The surface covered by the binder was a largely hydrophobic patch, formed by a β-strand and the helices and loops around it, with several arginines at its rim. It belongs to a UspA domain-containing protein from seed plants (Spermatophyta), and the binder was an 89-residue minibinder. All structures and outcomes described here were computed, and none was measured in an experiment.

Target sequence: MENEEHRWKEINLPTPFGKNKEPELERETGERRRGRDILVAVDHGAKSKHAFDWAIVHLCRMADTLHLVHVVSKSNFDVICGIRLSSDSNDEVLVEATQSLMEKLAVEAYEVAMVQTEARILEGDVGKAICREAARIKPAALVIGTRGRGIIRSVLQGSVGEYCFHNCISPVVIVPPKESGDQSVI

Starting binder sequence: EKILFSYSDIDPDDFDFDELKDELLEIIEESEDDDDDDRRYRRYMLIVIDLETGEEYLIKFNDSGFEDVIDILEDILRTTGYEIYLYKQ

Co-folded model of the target and the binder:
């Protein structure tokens, strides 16, 4: 039996939105509080947006690092990583959409919470890939949204959140979508 | 699934997070006595209800995640009144 491989790729984010490696920023804050790692699973659809919105409003602090992860198929992962050479216009759209997703969220997180972001693409089954990433970075919390409102256990059934809820070692926060009529996510 | 703790009727002017932390710690320590073998950790579920919006948040953790969850709760509970229910899984 082979061990499962955990493949991931970091998406480069522009300054100041991406967490940079320069120690100068840490010294100039004057604060020494250690930041937490907060992991949020994101997708192109609206469902993960409210979990992201919730996290940057209610959880993230300036010293934290926000880890955004998006899970893709093996085929899409190879394209995004440049392992498979392709001139297919669909592949170019995939790469651009992936970059755009992460940049847009990183900008918003910085503007709302002044939190810097690390963005990564994960390969594989959604729940398993997210749990492996959480095991790797050991975040203070993994934040996942549900598809709908209602009794939380019913809405959770059969979802990525259910898998992570039962299998992830790190704390898991499950966030329902907002009701119609809420004014702002900020 | 059994409620181990509930914290309701929060007075916004009288909320004491350190007291909540101490109560949660005490309950988690007592639940070790119900252990039928020497496992490394217990699984817990918090349901946090925002009293202003009625929104329910679910937080799952084990013994090793407790301090992170307390830190998270402190951030969540700064804004408005909440109800909190703790369950053992």
């Amino acid at each position: 039996m082979e061990n499962e491989e955990h493949r991931w790729k970091e998406i480069n984010l522009p300054t100041p939105f991406g967490k940079n490696k320069e120690p100068e920023l840490e010294r100039e804050t004057g604060e020494r509080r250690r930041g937490r790692d907060i992991l949020v699973a994101v997708d192109h659809g609206a469902k993960s947006k409210h979990a992201f919105d919730w996290a940057i409003v209610h959880l993230c602090r300036m010293a934290d690092t926000l880890h955004l992860v998006h899970v893709v198929s093996k085929s899409n992962f190879d394209v995004i990583c440049g392992i498979r050479l392709s001139s297919d216009s669909n592949d170019e759209v995939l790469v651009e959409a992936t970059q755009s997703l992460m940049e847009k969220l990183a900008v918003e997180a910085y503007e709302v919470a002044m939190v810097q972001t690390e963005a990564r693409i994960l390969e594989g089954d959604v729940g398993k890939a997210i749990c492996r990433e959480a095991a790797r970075i050991k975040p203070a919390a993994l934040v996942i949204g549900t598809r709908g409102r209602g009794i939380i256990r019913s809405v959770l059934q059969g979802s990525v959140g259910e898998y992570c809820f039962h299998n992830c070692i790190s704390p898991v926060v499950i966030v329902p979508p907002k009701e119609s009529g809420d004014q702002s996510v900020i | 699934e059994k409620i181990l703790f509930s914290y309701s009727d929060i007075d916004p002017d009288d909320f004491d997070f350190d007291e909540l932390k101490d109560e949660l710690l005490e309950i988690i320590e007592e639940s070790e006595d119900d252990d039928d073998d020497d496992r490394r950790y217990r699984r817990y579920m918090l349901i946090v209800i925002d009293l202003e919006t009625g929104e329910e948040y679910l937080i799952k953790f084990n013994d090793s995640g407790f301090e992170d969850v307390i830190d998270i709760l402190e951030d969540i509970l700064r804004t408005t009144g909440y109800e909190i229910y703790l369950y053992k899984q």

In the starting complex, the binder's third strand paired with the target's strand, with backbone hydrogen bonds from binder L58 and K60 to target I174 and V172. The binder's second helix laid I72 and I76 against hydrophobic target residues, while its D71 and D75 formed salt bridges with arginines. Each mutant was compared with the parent, meaning the best design up to that point.

The first mutant, E1M with I72V, was predicted to bind much more weakly. Methionine at the binder's N-terminus gave up a salt bridge with target R153. On the helix, I72 had touched target L59 and A141, but the shorter valine reached only L59. Either loss could have been responsible.

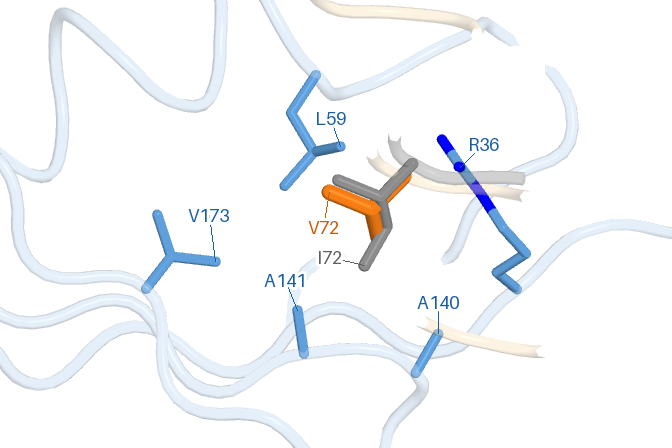
I72V is shown near target L59, A141 and V173, with the old side chain in gray, the new one in orange and target residues in blue. Throughout, dashed lines are the polar contacts of just the one model drawn; some don't hold up in repeat predictions, and the text doesn't count them.

With Y41W and F61V, predicted affinity fell steeply. Binder loop position 41 had no lasting contact with the target before or after. F61, on the pairing strand, had rested against target P171, and valine lost that contact. Since aromatic rings sit well against proline, F61V seemed the likelier cause, although binder D71 also lost its salt bridge to target R36.

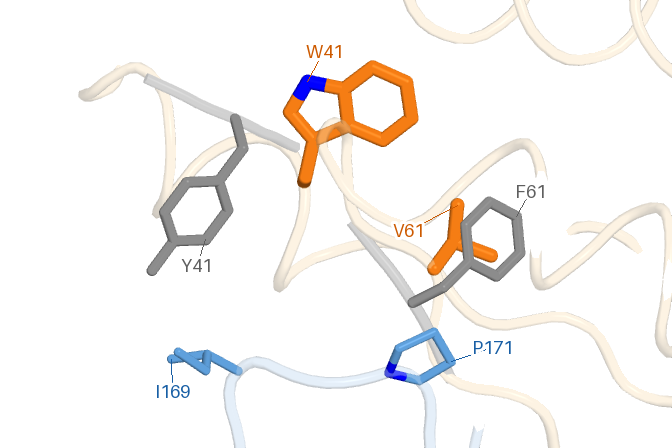
F61V and Y41W are shown with target I169 and P171.

E55Q combined with I76T was predicted to strengthen binding. On the pairing strand, E55 had only grazed target R149 and K178, whereas glutamine lay against W54 and K178 and hydrogen-bonded to the backbone of P176. Its amide can donate a hydrogen bond, which a carboxylate cannot. On the helix, T76 kept isoleucine's contact with target W54 and added H58. Either mutation may have helped, and both were carried into the new parent.

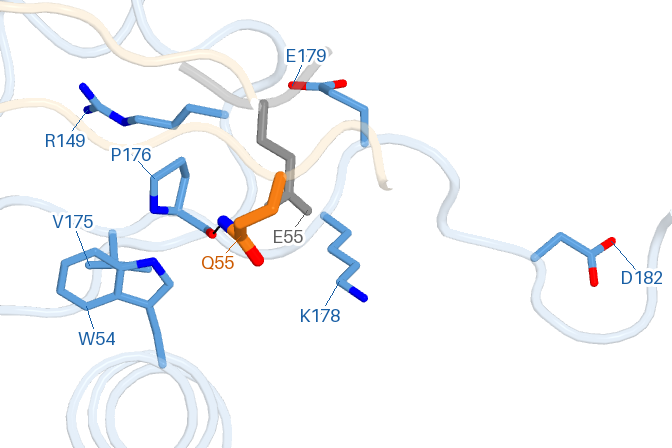
E55Q is shown among target W54, R149, P176 and K178.

The mutant carrying L58A and D75T outperformed that parent in silico. Binder L58 had touched target I152 and I174; alanine touched I151 instead and kept the backbone bond to I174. D75 had formed salt bridges with target R36 and R61, while threonine hydrogen-bonded to R36 and nestled against L59 and R61. Having both a hydroxyl and a methyl group, it may have suited this border between polar and hydrophobic surface. The pair was kept, with the individual contributions unresolved.

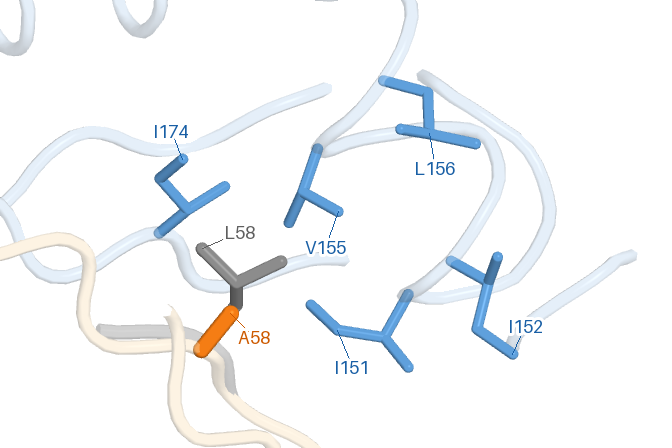
L58A is shown with target I151, I152, V155 and I174.

For I59A with T75I, the predicted effect was strongly negative. The complex could no longer be modelled reliably, so the new contacts were unknown. In the parent, binder I59 had leaned on target V173 and T75 had hydrogen-bonded to target R36. Alanine removed most of the first side chain, and isoleucine lacked the hydroxyl of the second.

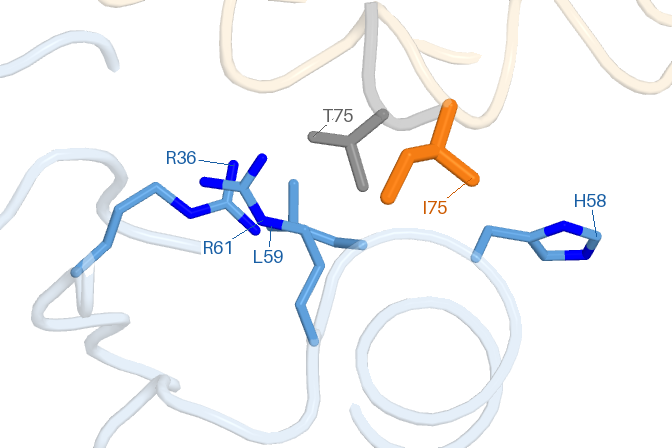
T75I, laid onto the parent's pose, is shown with target R36, H58, L59 and R61.

E56P and Y57F, neighbors on the pairing strand, left predicted affinity about the same. Proline lost the hydrogen bond from E56 to the backbone of target I151, but still touched that residue and added P176. Phenylalanine stayed against target W54 while losing V173. Neither that hydrogen bond nor the tyrosine hydroxyl appeared essential, and the parent was retained.

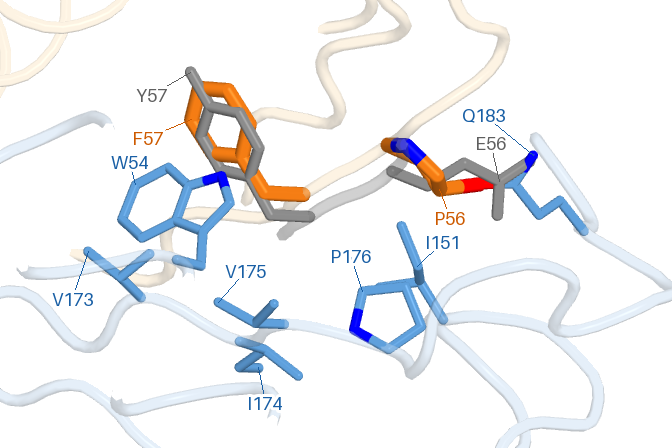
Y57F and E56P are shown with target W54, I151, V173 and P176.

Y57F together with A58M was predicted to bind about as tightly as the parent. Here phenylalanine preserved tyrosine's contacts with target W54 and V173. Methionine exchanged alanine's contact with target I151 for V155 and I174, keeping the backbone bond. A longer, flexible side chain apparently fitted at position 58 without bringing a net benefit.

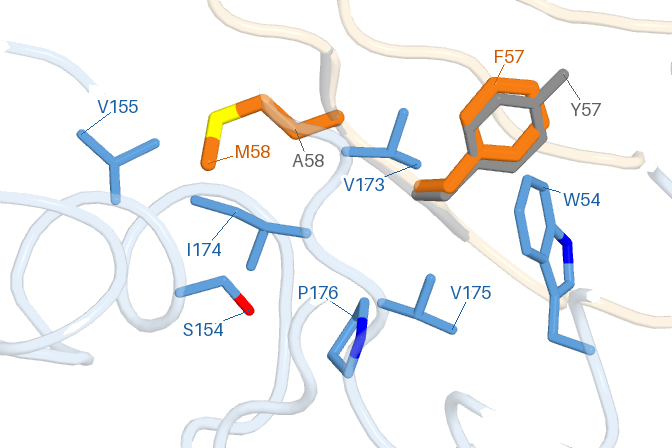
Y57F and A58M are shown with target W54, V155, V173 and I174.

Predicted affinity fell with I59T and Q89N. Threonine still touched target V173, but placed a hydroxyl where isoleucine had offered only hydrocarbon. At the binder's C-terminus, the shorter asparagine lost glutamine's contact with target F165, and binder R43 also came away from that ring. Poorer coverage of hydrophobic surface at either site could explain the result.

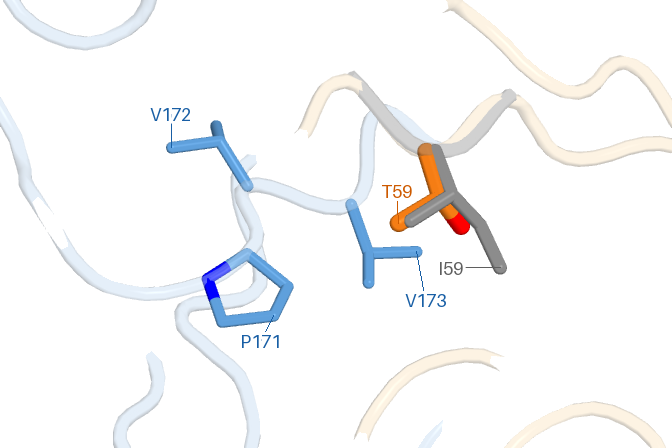
I59T is shown beside target P171, V172 and V173.

The triple mutant F61W, D71N and T76E underperformed by a wide margin in silico. Tryptophan lost the contact with target P171 and merely brushed F165. N71 offered a hydrogen bond to target R36 in place of salt bridges with R36 and R61. E76 hydrogen-bonded to target H58, but lost L59 and brought a charge beside W54. Binder R43 also left target F165 and H166, so no single cause could be picked out.

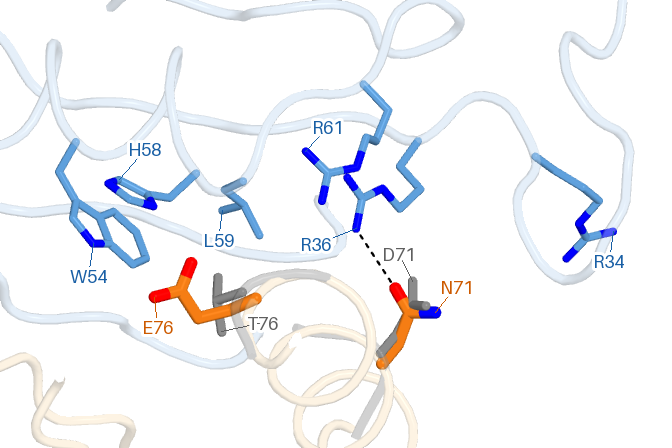
T76E and D71N are shown with target R36, W54, H58, L59 and R61.

A58F with G65E was predicted to weaken binding. Phenylalanine reached target I152, V155, I174 and P176, and the loop glutamate lay against S170 and P171, where glycine had hardly made contact. Elsewhere, however, binder M45 lost target V155, and R43 lost F165 and its hydrogen bond to H166. The rigid ring may have displaced the neighboring binder strand, or the new charge may have been poorly placed.

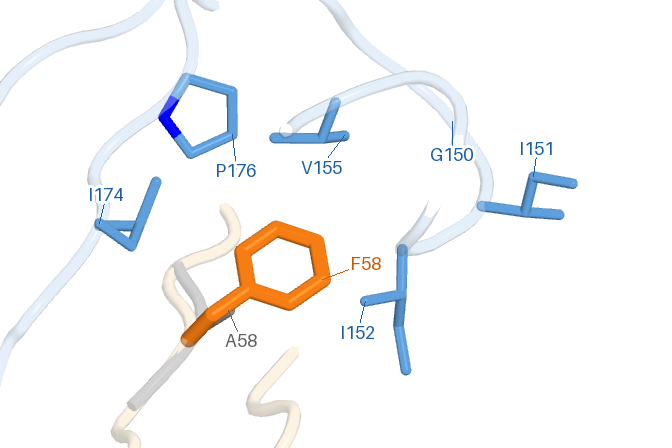
A58F is shown among target I151, I152, V155, I174 and P176.

The predicted effect of K60Y with D71E was neutral. Tyrosine kept lysine's contacts with target F165 and I174 and the backbone bond to V172, and added L156. The longer acid at position 71 formed a salt bridge with target R33 in place of those with R36 and R61. The cluster of arginines seemed to offer an acidic side chain a choice of partners.

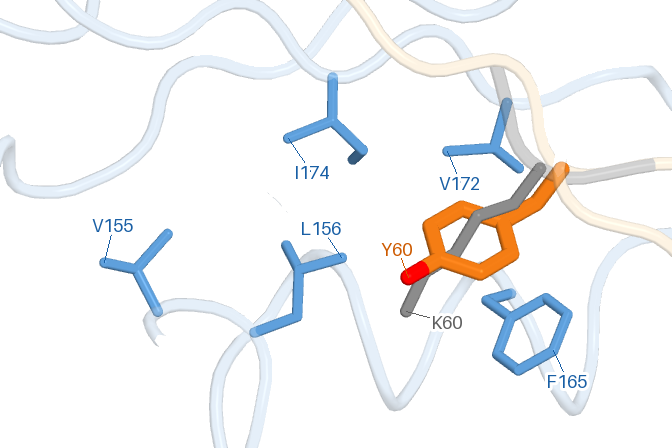
K60Y is shown with target L156, F165, V172 and I174.

D71E paired with I72K was predicted to bind far more weakly. No dependable arrangement of the two proteins emerged. Because D71E had just been tolerated, suspicion fell on I72K. Isoleucine had sat against target L59 and A141, and lysine would put a positive charge on that hydrophobic spot, close to the target's arginines.

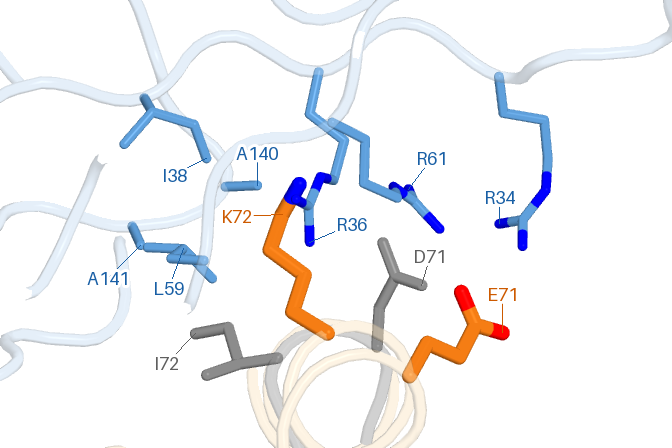
I72K and D71E, laid onto the parent's pose, are shown with target R36, L59, R61 and A141.

With E56Y and I59L, predicted affinity dropped sharply. The binder's placement was again too uncertain for contacts to be read. Tyrosine might have crowded target I151, which E56 had touched, or leucine might have fitted against V173 less well than isoleucine, whose β-branched shape also suits a strand. The two possibilities could not be separated.

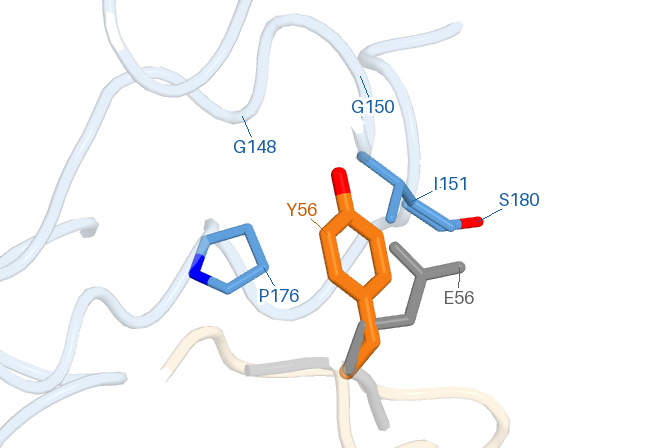
E56Y is shown near target G150, I151 and P176.

K60N, T76V and K88R together performed on a par with the parent in silico. N60 lost target I174 but kept F165 and the backbone bond to V172. Valine, similar in shape to threonine, covered the same target W54, H58 and L59, suggesting that the hydroxyl was dispensable. Binder position 88 stayed clear of the target with either side chain.

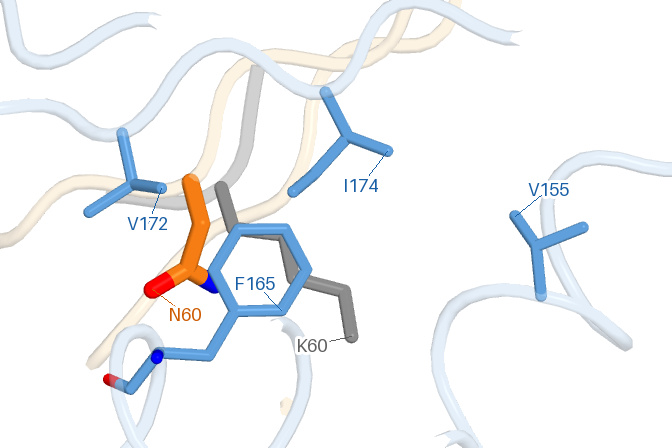
K60N is shown with target F165, V172 and I174.

D68N and V69A, both on the binder's helix, made little difference to predicted affinity. Asparagine touched target A140 and P171 as aspartate had, and alanine still reached P171. With those contacts preserved, neither the charge at 68 nor the extra bulk at 69 seemed necessary.

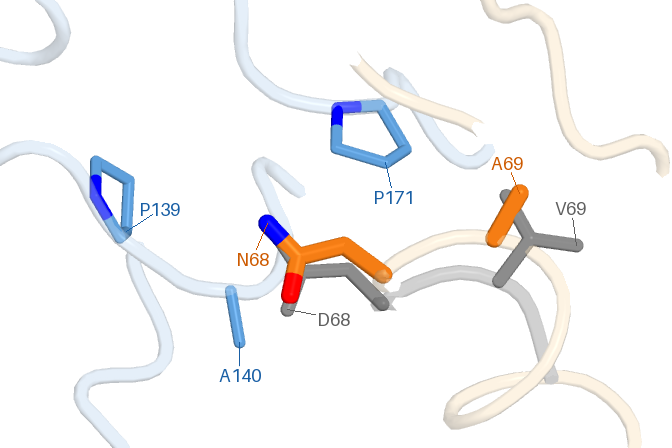
D68N and V69A are shown with target P139, A140 and P171.

The combination of I10E, K60D and G65Q was predicted to bind more tightly. Binder loop position 10 made no persistent target contact in either form. D60 gave up lysine's contacts with target F165 and I174 but held the backbone bond to V172. Where glycine had only skimmed target P171, Q65 lay against S170 and P171 and hydrogen-bonded to the backbone of C168 and I169. Its amide, able to donate bonds that the earlier glutamate could not, was a plausible source of the gain, though it was never tested alone. This mutant became the parent.

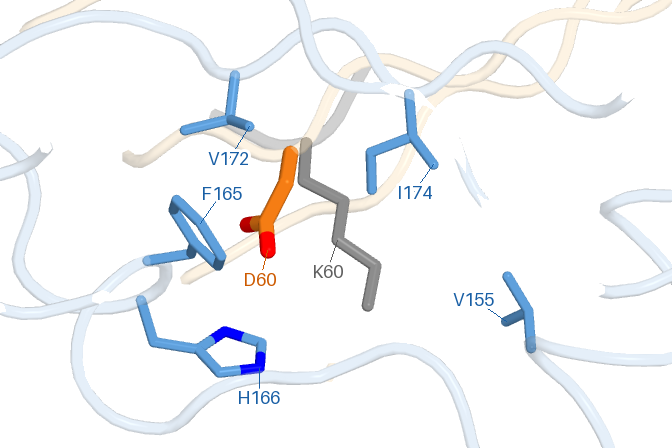
K60D is shown with target F165, H166, V172 and I174.

For R43Y with T76V, predicted affinity was essentially unchanged. On the binder's second strand, tyrosine reproduced arginine's contact with target H166 and its hydrogen bond to that residue's backbone. V76 again matched threonine against target W54, H58 and L59. Both mutations appeared to do the old job with different chemistry, and neither was kept.

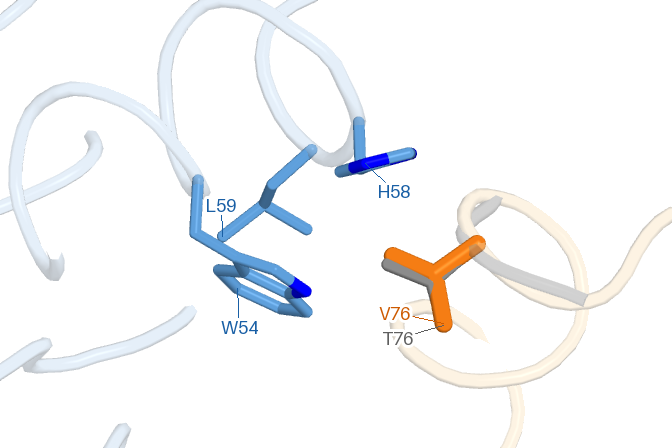
T76V is shown with target W54, H58 and L59.

R43Y with D68Q was predicted neither to strengthen nor to weaken binding appreciably. Tyrosine once more stood in for arginine at target H166, and glutamine touched P171 as aspartate had. This supported the view that neither binder position needed its charge, and the parent stood.

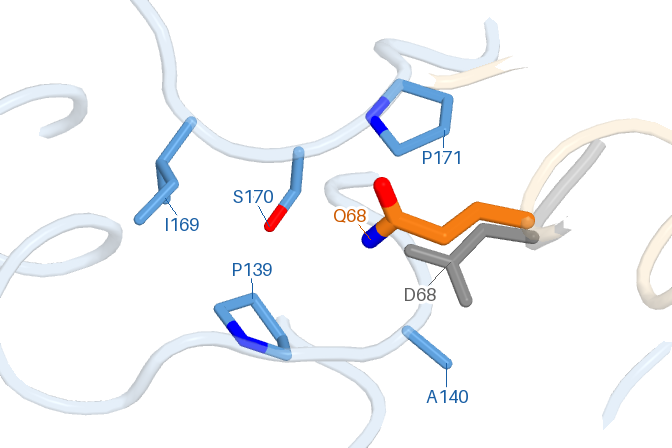
D68Q is shown with target A140, S170 and P171.

The best design overall was therefore the one carrying I10E, E55Q, L58A, K60D, G65Q, D75T and I76T. It was predicted to bind much more tightly than the starting binder, through a confidently modelled interface.

Final binder sequence: EKILFSYSDEDPDDFDFDELKDELLEIIEESEDDDDDDRRYRRYMLIVIDLETGQEYAIDFNDSQFEDVIDILETTLRTTGYEIYLYKQ

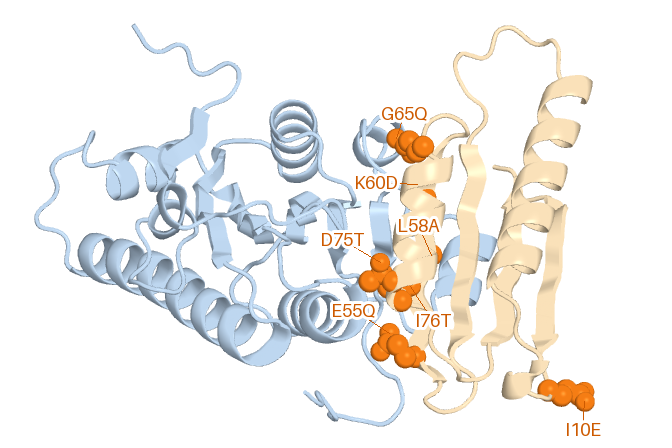
The final complex is shown with the target in pale blue, the binder in pale orange and the side chains that differ from the start as orange spheres.

For this target, the predictions favored a binder strand paired through the backbone of positions 58 and 60 with target I174 and V172. Alanine was sufficient at 58, and position 60 accepted very different side chains. Around that pairing, they favored an aromatic ring at binder 57 against target W54, isoleucine at 59, phenylalanine at 61 against target P171, and isoleucine at 72 against target L59, A141 and V173. Every mutant that altered binder 59, 61 or 72 was predicted to bind more weakly, although each carried other mutations too.

At the margins, the predictions favored glutamine at binder 55 and 65, the latter within hydrogen-bonding reach of the target's loop backbone. On the helix, they favored an acid at 71 facing the arginines, threonine at 75 between target R36 and L59, and threonine or valine at 76 beside target W54 and H58. Binder positions 43, 68 and 69 allowed some freedom. The changes to avoid, judging from the combinations tried, were a charge at 72 or 76, a bulky ring at 56 or 58, and reshaping of the hydrophobic side chains at 59, 61 and 72.